Biochemist: The target is beta-1,6-N-acetylglucosaminyltransferase from Klebsiella pneumoniae.

Target sequence: MKKIFCITCHKISNALSITVEYLSSFSENTILIHVDKKSKIEGFYNLLHFNKDNVVFIPDRIDVTWGTYSQIQASLNLFNKALEYDFDYLFYCQEMISHAYQMNKLMCN

Starting minibinder: MKKIKLWKEGDRSVAALTDLDTGEVRVVAKDSTDPQDAFSLAIDEAIYLVKNGYRIIEASRDENDDDVIEIKAEPLN

Structure prediction before any mutation:
Amino acid sequence: MKKIFCITCHKISNALSITVEYLSSFSENTILIHVDKKSKIEGFYNLLHFNKDNVVFIPDRIDVTWGTYSQIQASLNLFNKALEYDFDYLFYCQEMISHAYQMNKLMCN
Amino acid sequence: MKKIKLWKEGDRSVAALTDLDTGEVRVVAKDSTDPQDAFSLAIDEAIYLVKNGYRIIEASRDENDDDVIEIKAEPLN
């Protein structure tokens, strides 16, 4: 079953790296990543692009400010990019901070 | 064509998915005005539309109210 995982991020984290590495290990998965325009993209390529056939960074990057419309726009750009692919399932993944442990966690829906 | 509208009603965030051809409306709400909770309502509806063969063609903030967001989508076919 073909699955697309849409991810928004602004920094490299263990949660991001582990999740992308795991999801991209399945050849039927496509991982679409929006990196905040404020971030330097080169570090993301170096760390996350190890399965480059199915990990795709979208070129139209939004300067995202937390709590603003720009978060919605970044997500919509990912969804429109996903439509260029054939898929059975679409997941939207966002990083979540656990207050109890101050840990980041990706939640995919 | 479908439209998602996100707005606030008192202490709640509300999203409405409207079918502009039939007038049918589905409404979802959350007892929170935190931007993340509000945006998740609109994002979830947009994901639903994309999963059901719609393409997002327009997204905007209301000219008179920055808290109002509209998203329009059309069928792929």

Structural biologist: None of these binders has been made or assayed, so every structure and outcome is a prediction.

Biochemist: The first step is R61K, in the binder's fourth strand. What happens?

Structural biologist: It ranks far higher and becomes the working design. Lysine, like arginine, lies against the target's Tyr69. Elsewhere, binder Val50 reaches target Phe79, and binder Asp66 gains contact with target Thr68 and a hydrogen bond to the Tyr69 backbone. The slimmer side chain may let the binder settle closer.

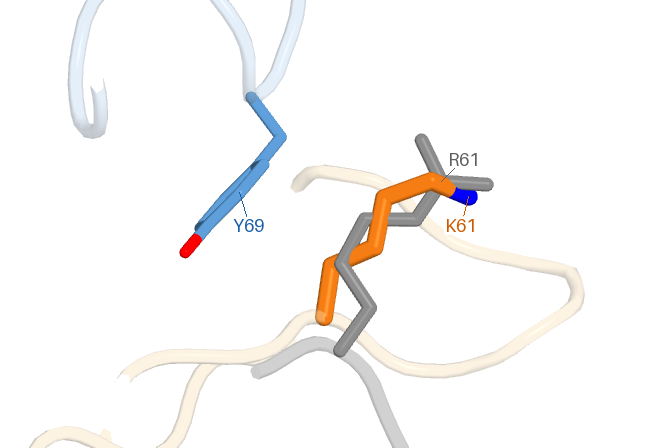
R61K beside target Tyr69, with the old side chain gray, the new one orange and target residues blue. Dashes in these pictures mark polar contacts in a single prediction; the text goes by what most predictions agree on, which may be fewer bonds.

Biochemist: What about A46V+R55K, in the helix and fourth strand?

Structural biologist: The predicted effect is strongly negative, with no reliable placement of the binder. Ala46 normally sits against target Phe79, while Arg55 only grazes target Asn80 and Leu83. Branched valine might crowd Phe79, but either swap could be responsible.

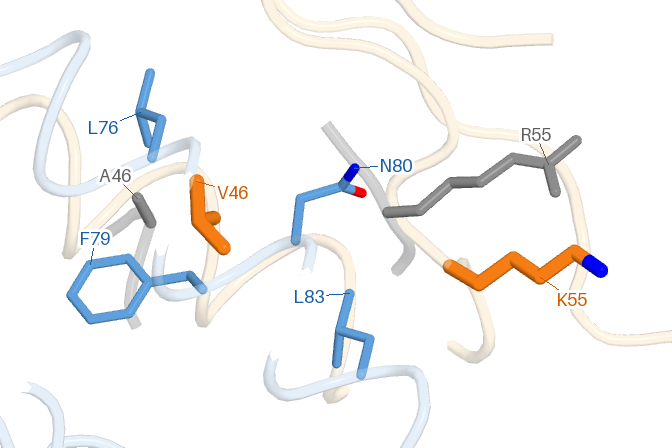
A46V+R55K with target Leu76, Phe79, Asn80 and Leu83.

Biochemist: And P35W+I47V, both in the helix?

Structural biologist: That pair is predicted to bind far worse, and its position on the target is uncertain. Pro35 rests on target Gly67, and Ile47 on target Phe79 and Tyr92. Tryptophan could be too bulky, or valine too short.

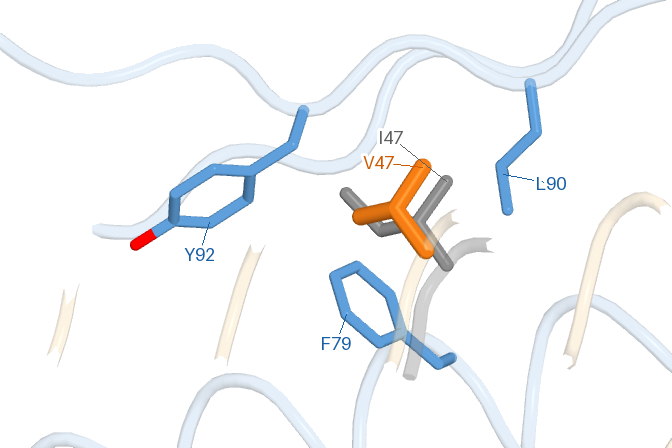
I47V with target Phe79, Leu90 and Tyr92.

Biochemist: How does F39S, also in the helix, fare?

Structural biologist: It ranks much lower. The binder's Phe39 spans target Gly67, Thr68, Gln71 and Ile72, whereas serine reaches only Ile72. Binder Asp66 also lets go of the target. A few contacts form elsewhere, but apparently cannot replace the ring's broad surface.

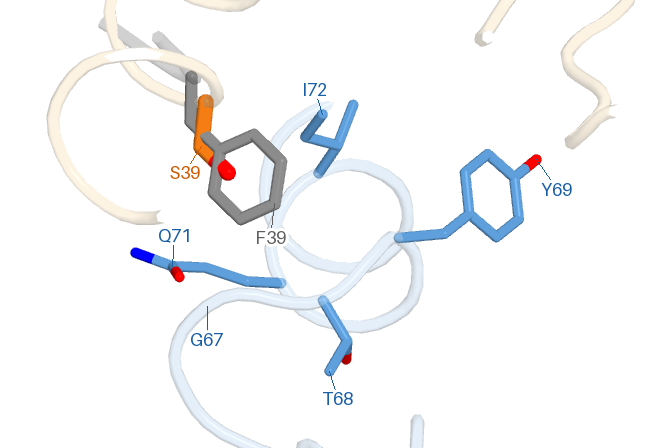
F39S with target Gly67, Thr68, Tyr69, Gln71 and Ile72.

Biochemist: What does F39Y do?

Structural biologist: It is expected to hurt badly. Tyrosine keeps the ring's contacts and adds hydrogen bonds to the target backbone from Gly67 to Tyr69, while binder Ile69 loses target Ile72. The contacts hardly explain such a drop, though burying a hydroxyl may cost more than those bonds repay.

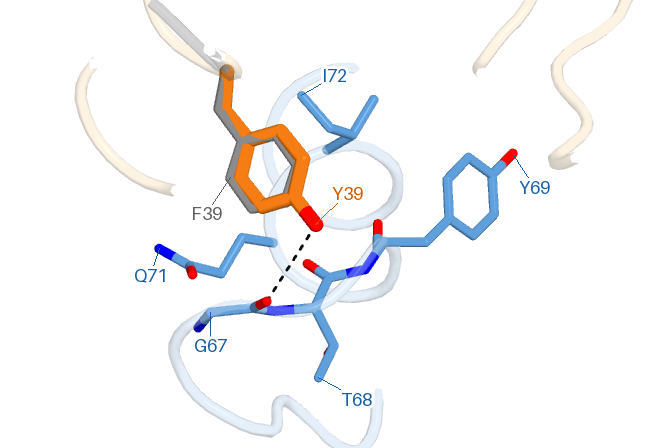
F39Y with target Gly67, Thr68, Tyr69, Gln71 and Ile72.

Biochemist: And F39L?

Structural biologist: Leucine also ranks far lower. It touches the same target residues as phenylalanine, but the contacts that binder Val50 and Asp66 gained with R61K disappear. I infer that this site needs phenylalanine's particular shape as well as its hydrophobicity.

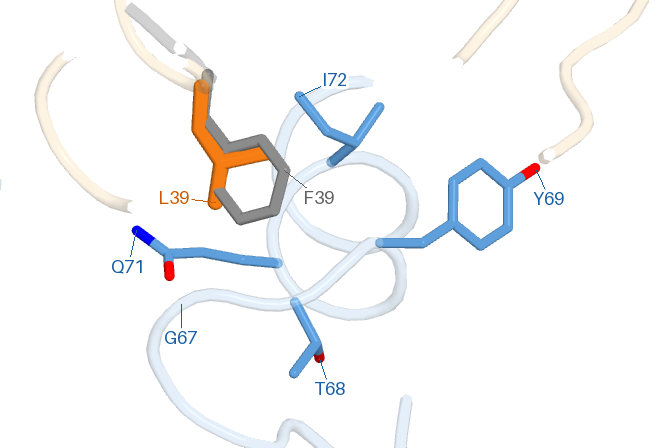
F39L with target Gly67, Thr68, Tyr69, Gln71 and Ile72.

Biochemist: What about I69F, in the binder's fifth strand?

Structural biologist: The predicted effect is large and negative. Both side chains contact target Tyr69 and Ile72. Although binder Ala59 now leans on Tyr69, the Val50 and Asp66 contacts gained with R61K again vanish. The larger ring may nudge the binder out of position.

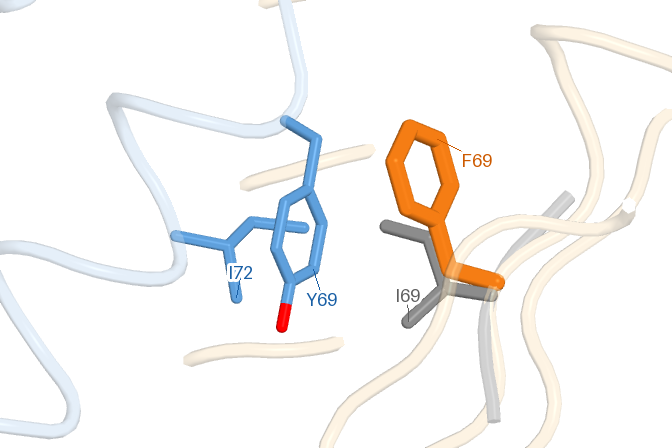
I69F with target Tyr69 and Ile72.

Biochemist: Back in the helix, how does V50E do?

Structural biologist: It is predicted to bind much worse, and no dependable complex emerges. Val50 nestles among the target's Phe79, Leu83 and Leu90. Glutamate would probably have to shed water there with nothing to balance its charge.

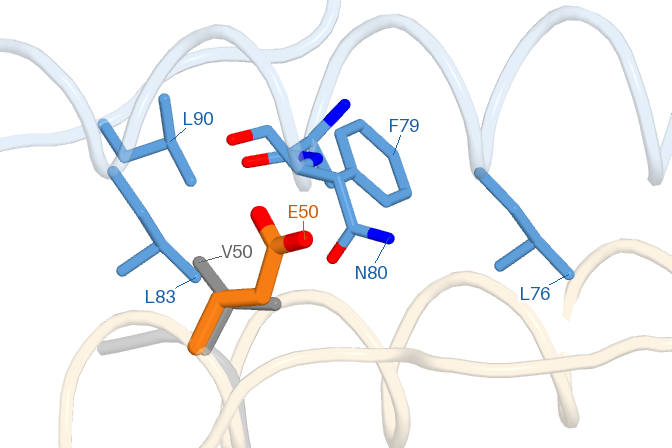
V50E laid onto the working design's pose, with target Leu76, Phe79, Asn80, Leu83 and Leu90.

Biochemist: And Q36D, near the start of the helix?

Structural biologist: That ranks far lower, again without a trustworthy pose. Gln36 lies against target Trp66 and hydrogen-bonds to target Gln71. Aspartate is shorter and charged, so it may serve neither role well.

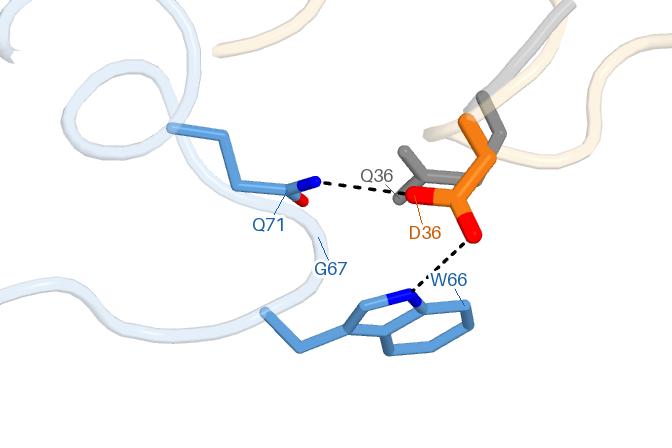
Q36D with target Trp66, Gly67 and Gln71.

Biochemist: What comes of P35A+S60E, in the helix and fourth strand?

Structural biologist: The pair is expected to hurt. Alanine still touches target Gly67, and glutamate keeps serine's backbone hydrogen bond to target Tyr69. The visible loss is binder Ile69's contact with target Ile72, which cannot be pinned on either swap.

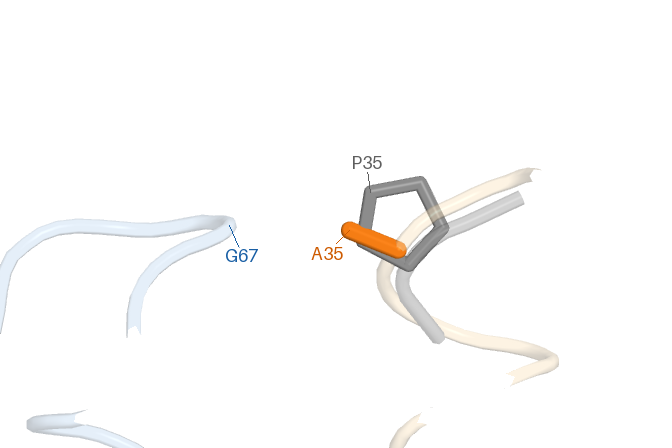
P35A beside target Gly67.

Biochemist: And I43M+I56H, in those same two elements?

Structural biologist: Its predicted effect is heavily negative, and the binding position is unresolved. Ile43 ordinarily meets target Ile72, Phe79 and Tyr92. Ile56 contacts target Leu76 and Asn80, with a backbone hydrogen bond to the latter. Flexible methionine or the more polar histidine could upset that fit.

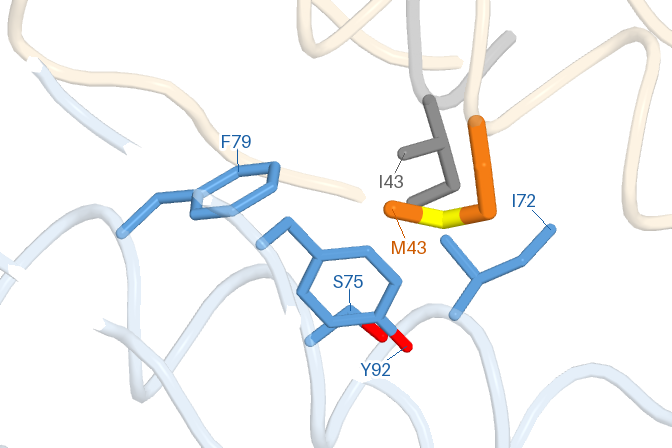
I43M with target Ile72, Ser75, Phe79 and Tyr92.

Biochemist: How about K61Q+I69Y, in the fourth and fifth strands?

Structural biologist: It ranks much lower. Both positions keep their target partners, but binder Ser60 loses its backbone bond to target Tyr69, and binder Val50 and Asp66 lose target Phe79 and Thr68 respectively. This resembles I69F, suggesting that a ring fits poorly at binder position 69, though glutamine may contribute.

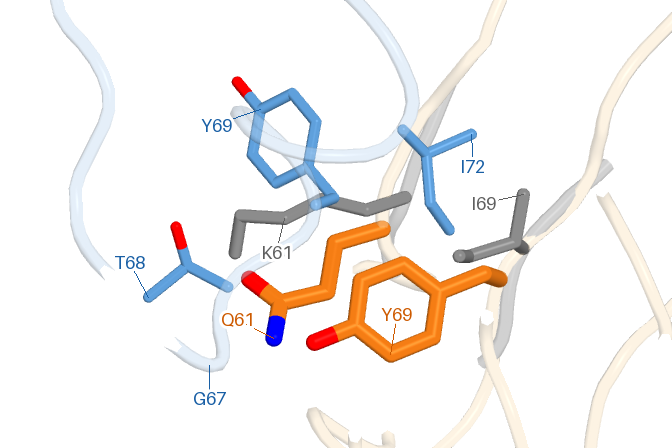
K61Q+I69Y with target Gly67, Thr68, Tyr69 and Ile72.

Biochemist: What happens with Q36V+F39N, a helical turn apart?

Structural biologist: It is predicted to bind worse. Valine keeps target Trp66 but loses the bond to Gln71. Asparagine hydrogen-bonds to that glutamine and the target's Gly67 and Thr68 backbone, while covering less than the ring does. Binder Ile43 and Ile47 gain contacts, but Asp66 detaches. The added polar bonds seem insufficient compensation.

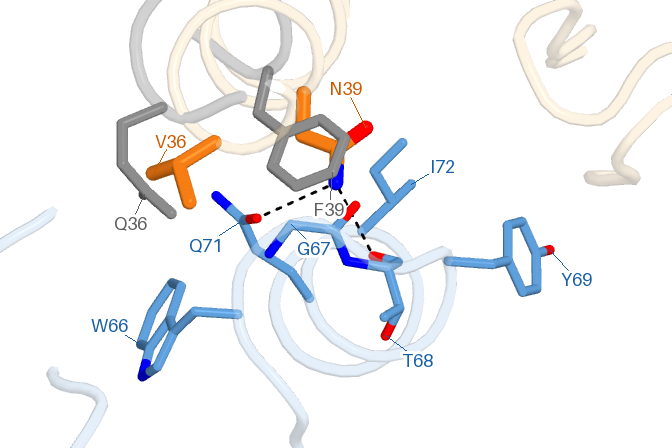
Q36V+F39N with target Trp66, Gly67, Thr68, Tyr69, Gln71 and Ile72.

Biochemist: And S60M+I69L, in the strands?

Structural biologist: That is expected to hurt greatly, leaving no convincing pose. Binder Ser60 bonds to target Tyr69 through backbone, and binder Ile69 touches both that tyrosine and target Ile72. Methionine's bulk or leucine's different branching might disturb this arrangement. The working design still carries only R61K.

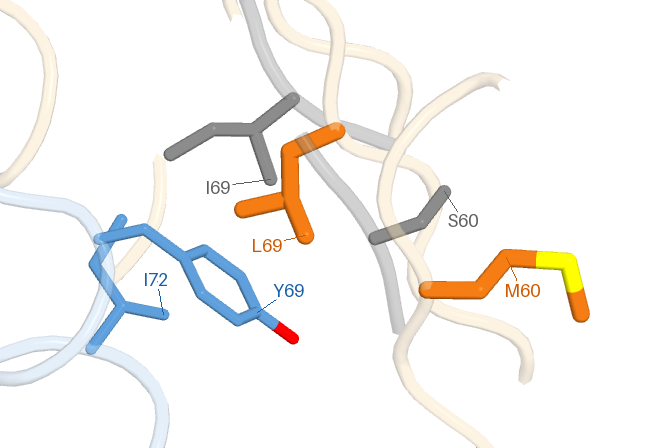
S60M+I69L with target Tyr69 and Ile72.

Biochemist: What about A59S+V68N, in the fourth strand and a loop?

Structural biologist: The predicted effect is positive, and both swaps enter the working design. Serine keeps alanine's backbone bond to target Tyr69 and adds a side-chain hydrogen bond to it. Binder position 68 has no lasting target contact before or after. The new bond is a plausible cause, but the swaps are not separated.

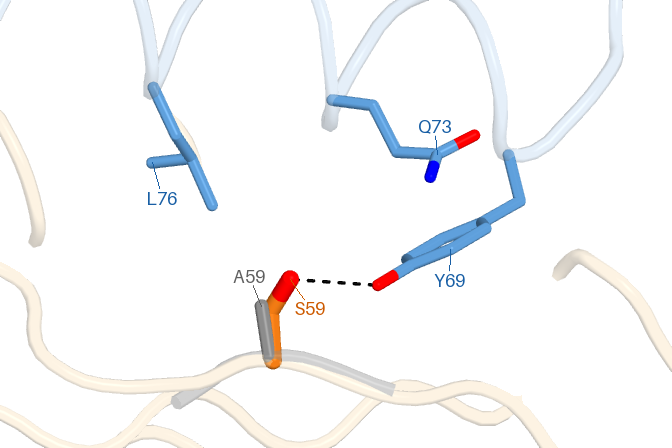
A59S with target Tyr69, Gln73 and Leu76.

Biochemist: And P35I+I43D, in the helix?

Structural biologist: It ranks higher still, and both are kept. Isoleucine takes over proline's contact with target Gly67. At position 43, aspartate gives up target Ile72, stays against Phe79 and Tyr92, and turns a simple contact with Ser75 into a hydrogen bond, which may offset the cost of its charge. Binder Ile47, Lys51 and Arg55 gain target Leu90, Phe87 and Leu83 respectively, while Ile56 packs less against Asn80. Neither swap can take sole credit.

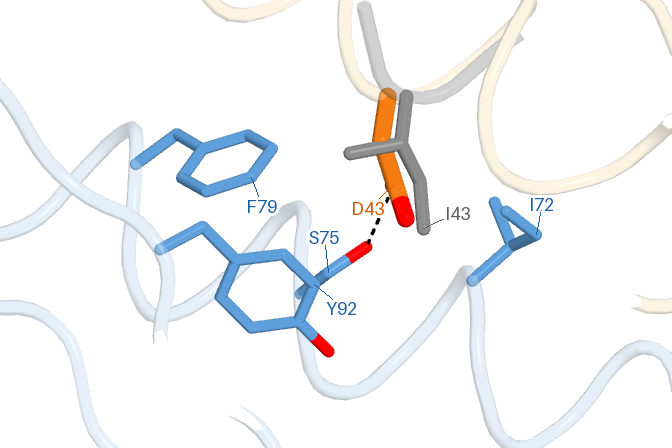
I43D with target Ile72, Ser75, Phe79 and Tyr92.

Biochemist: Which design comes out best overall?

Structural biologist: This one, carrying P35I+I43D+A59S+R61K+V68N. It has a confidently modelled interface and is predicted to bind far better than the start.

Final sequence: MKKIKLWKEGDRSVAALTDLDTGEVRVVAKDSTDIQDAFSLADDEAIYLVKNGYRIIESSKDENDDDNIEIKAEPLN

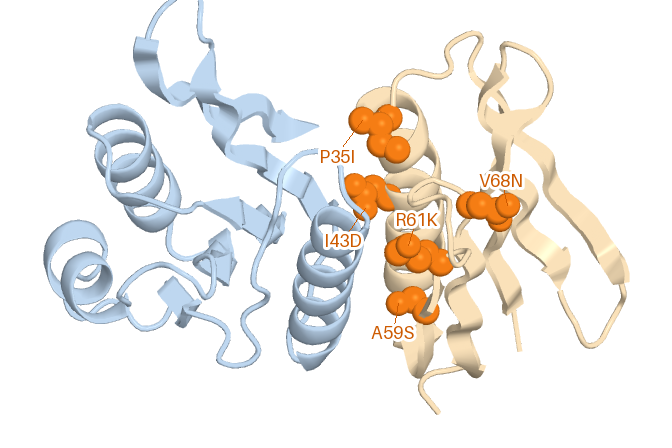
The final complex, with the target pale blue, the binder pale orange and side chains that differ from the start as orange spheres.

Biochemist: So what does this target want from a binder?

Structural biologist: The predictions favor a helix with Phe39 covering target Gly67, Thr68, Gln71 and Ile72, and Gln36 bridging target Trp66 and Gln71. Further along, nonpolar Ala46, Ile47 and Val50 suit the patch formed by target Phe79, Leu83 and Leu90, while binder Ile56 and Ile71 cover target Leu76.

Around the target's Tyr69, they favor binder Lys61 and Ile69, with hydrogen bonds from Ser59, Ser60 and Asp66. Ser59 and Asp43, which finds a polar partner in target Ser75, are supported only within paired swaps, as are Ile35 and Asn68.

They argue against serine, tyrosine or leucine at binder position 39, acidic side chains at 36 or 50, and aromatic rings at 69. Extra hydrogen bonds look useful only when the surrounding fit is preserved.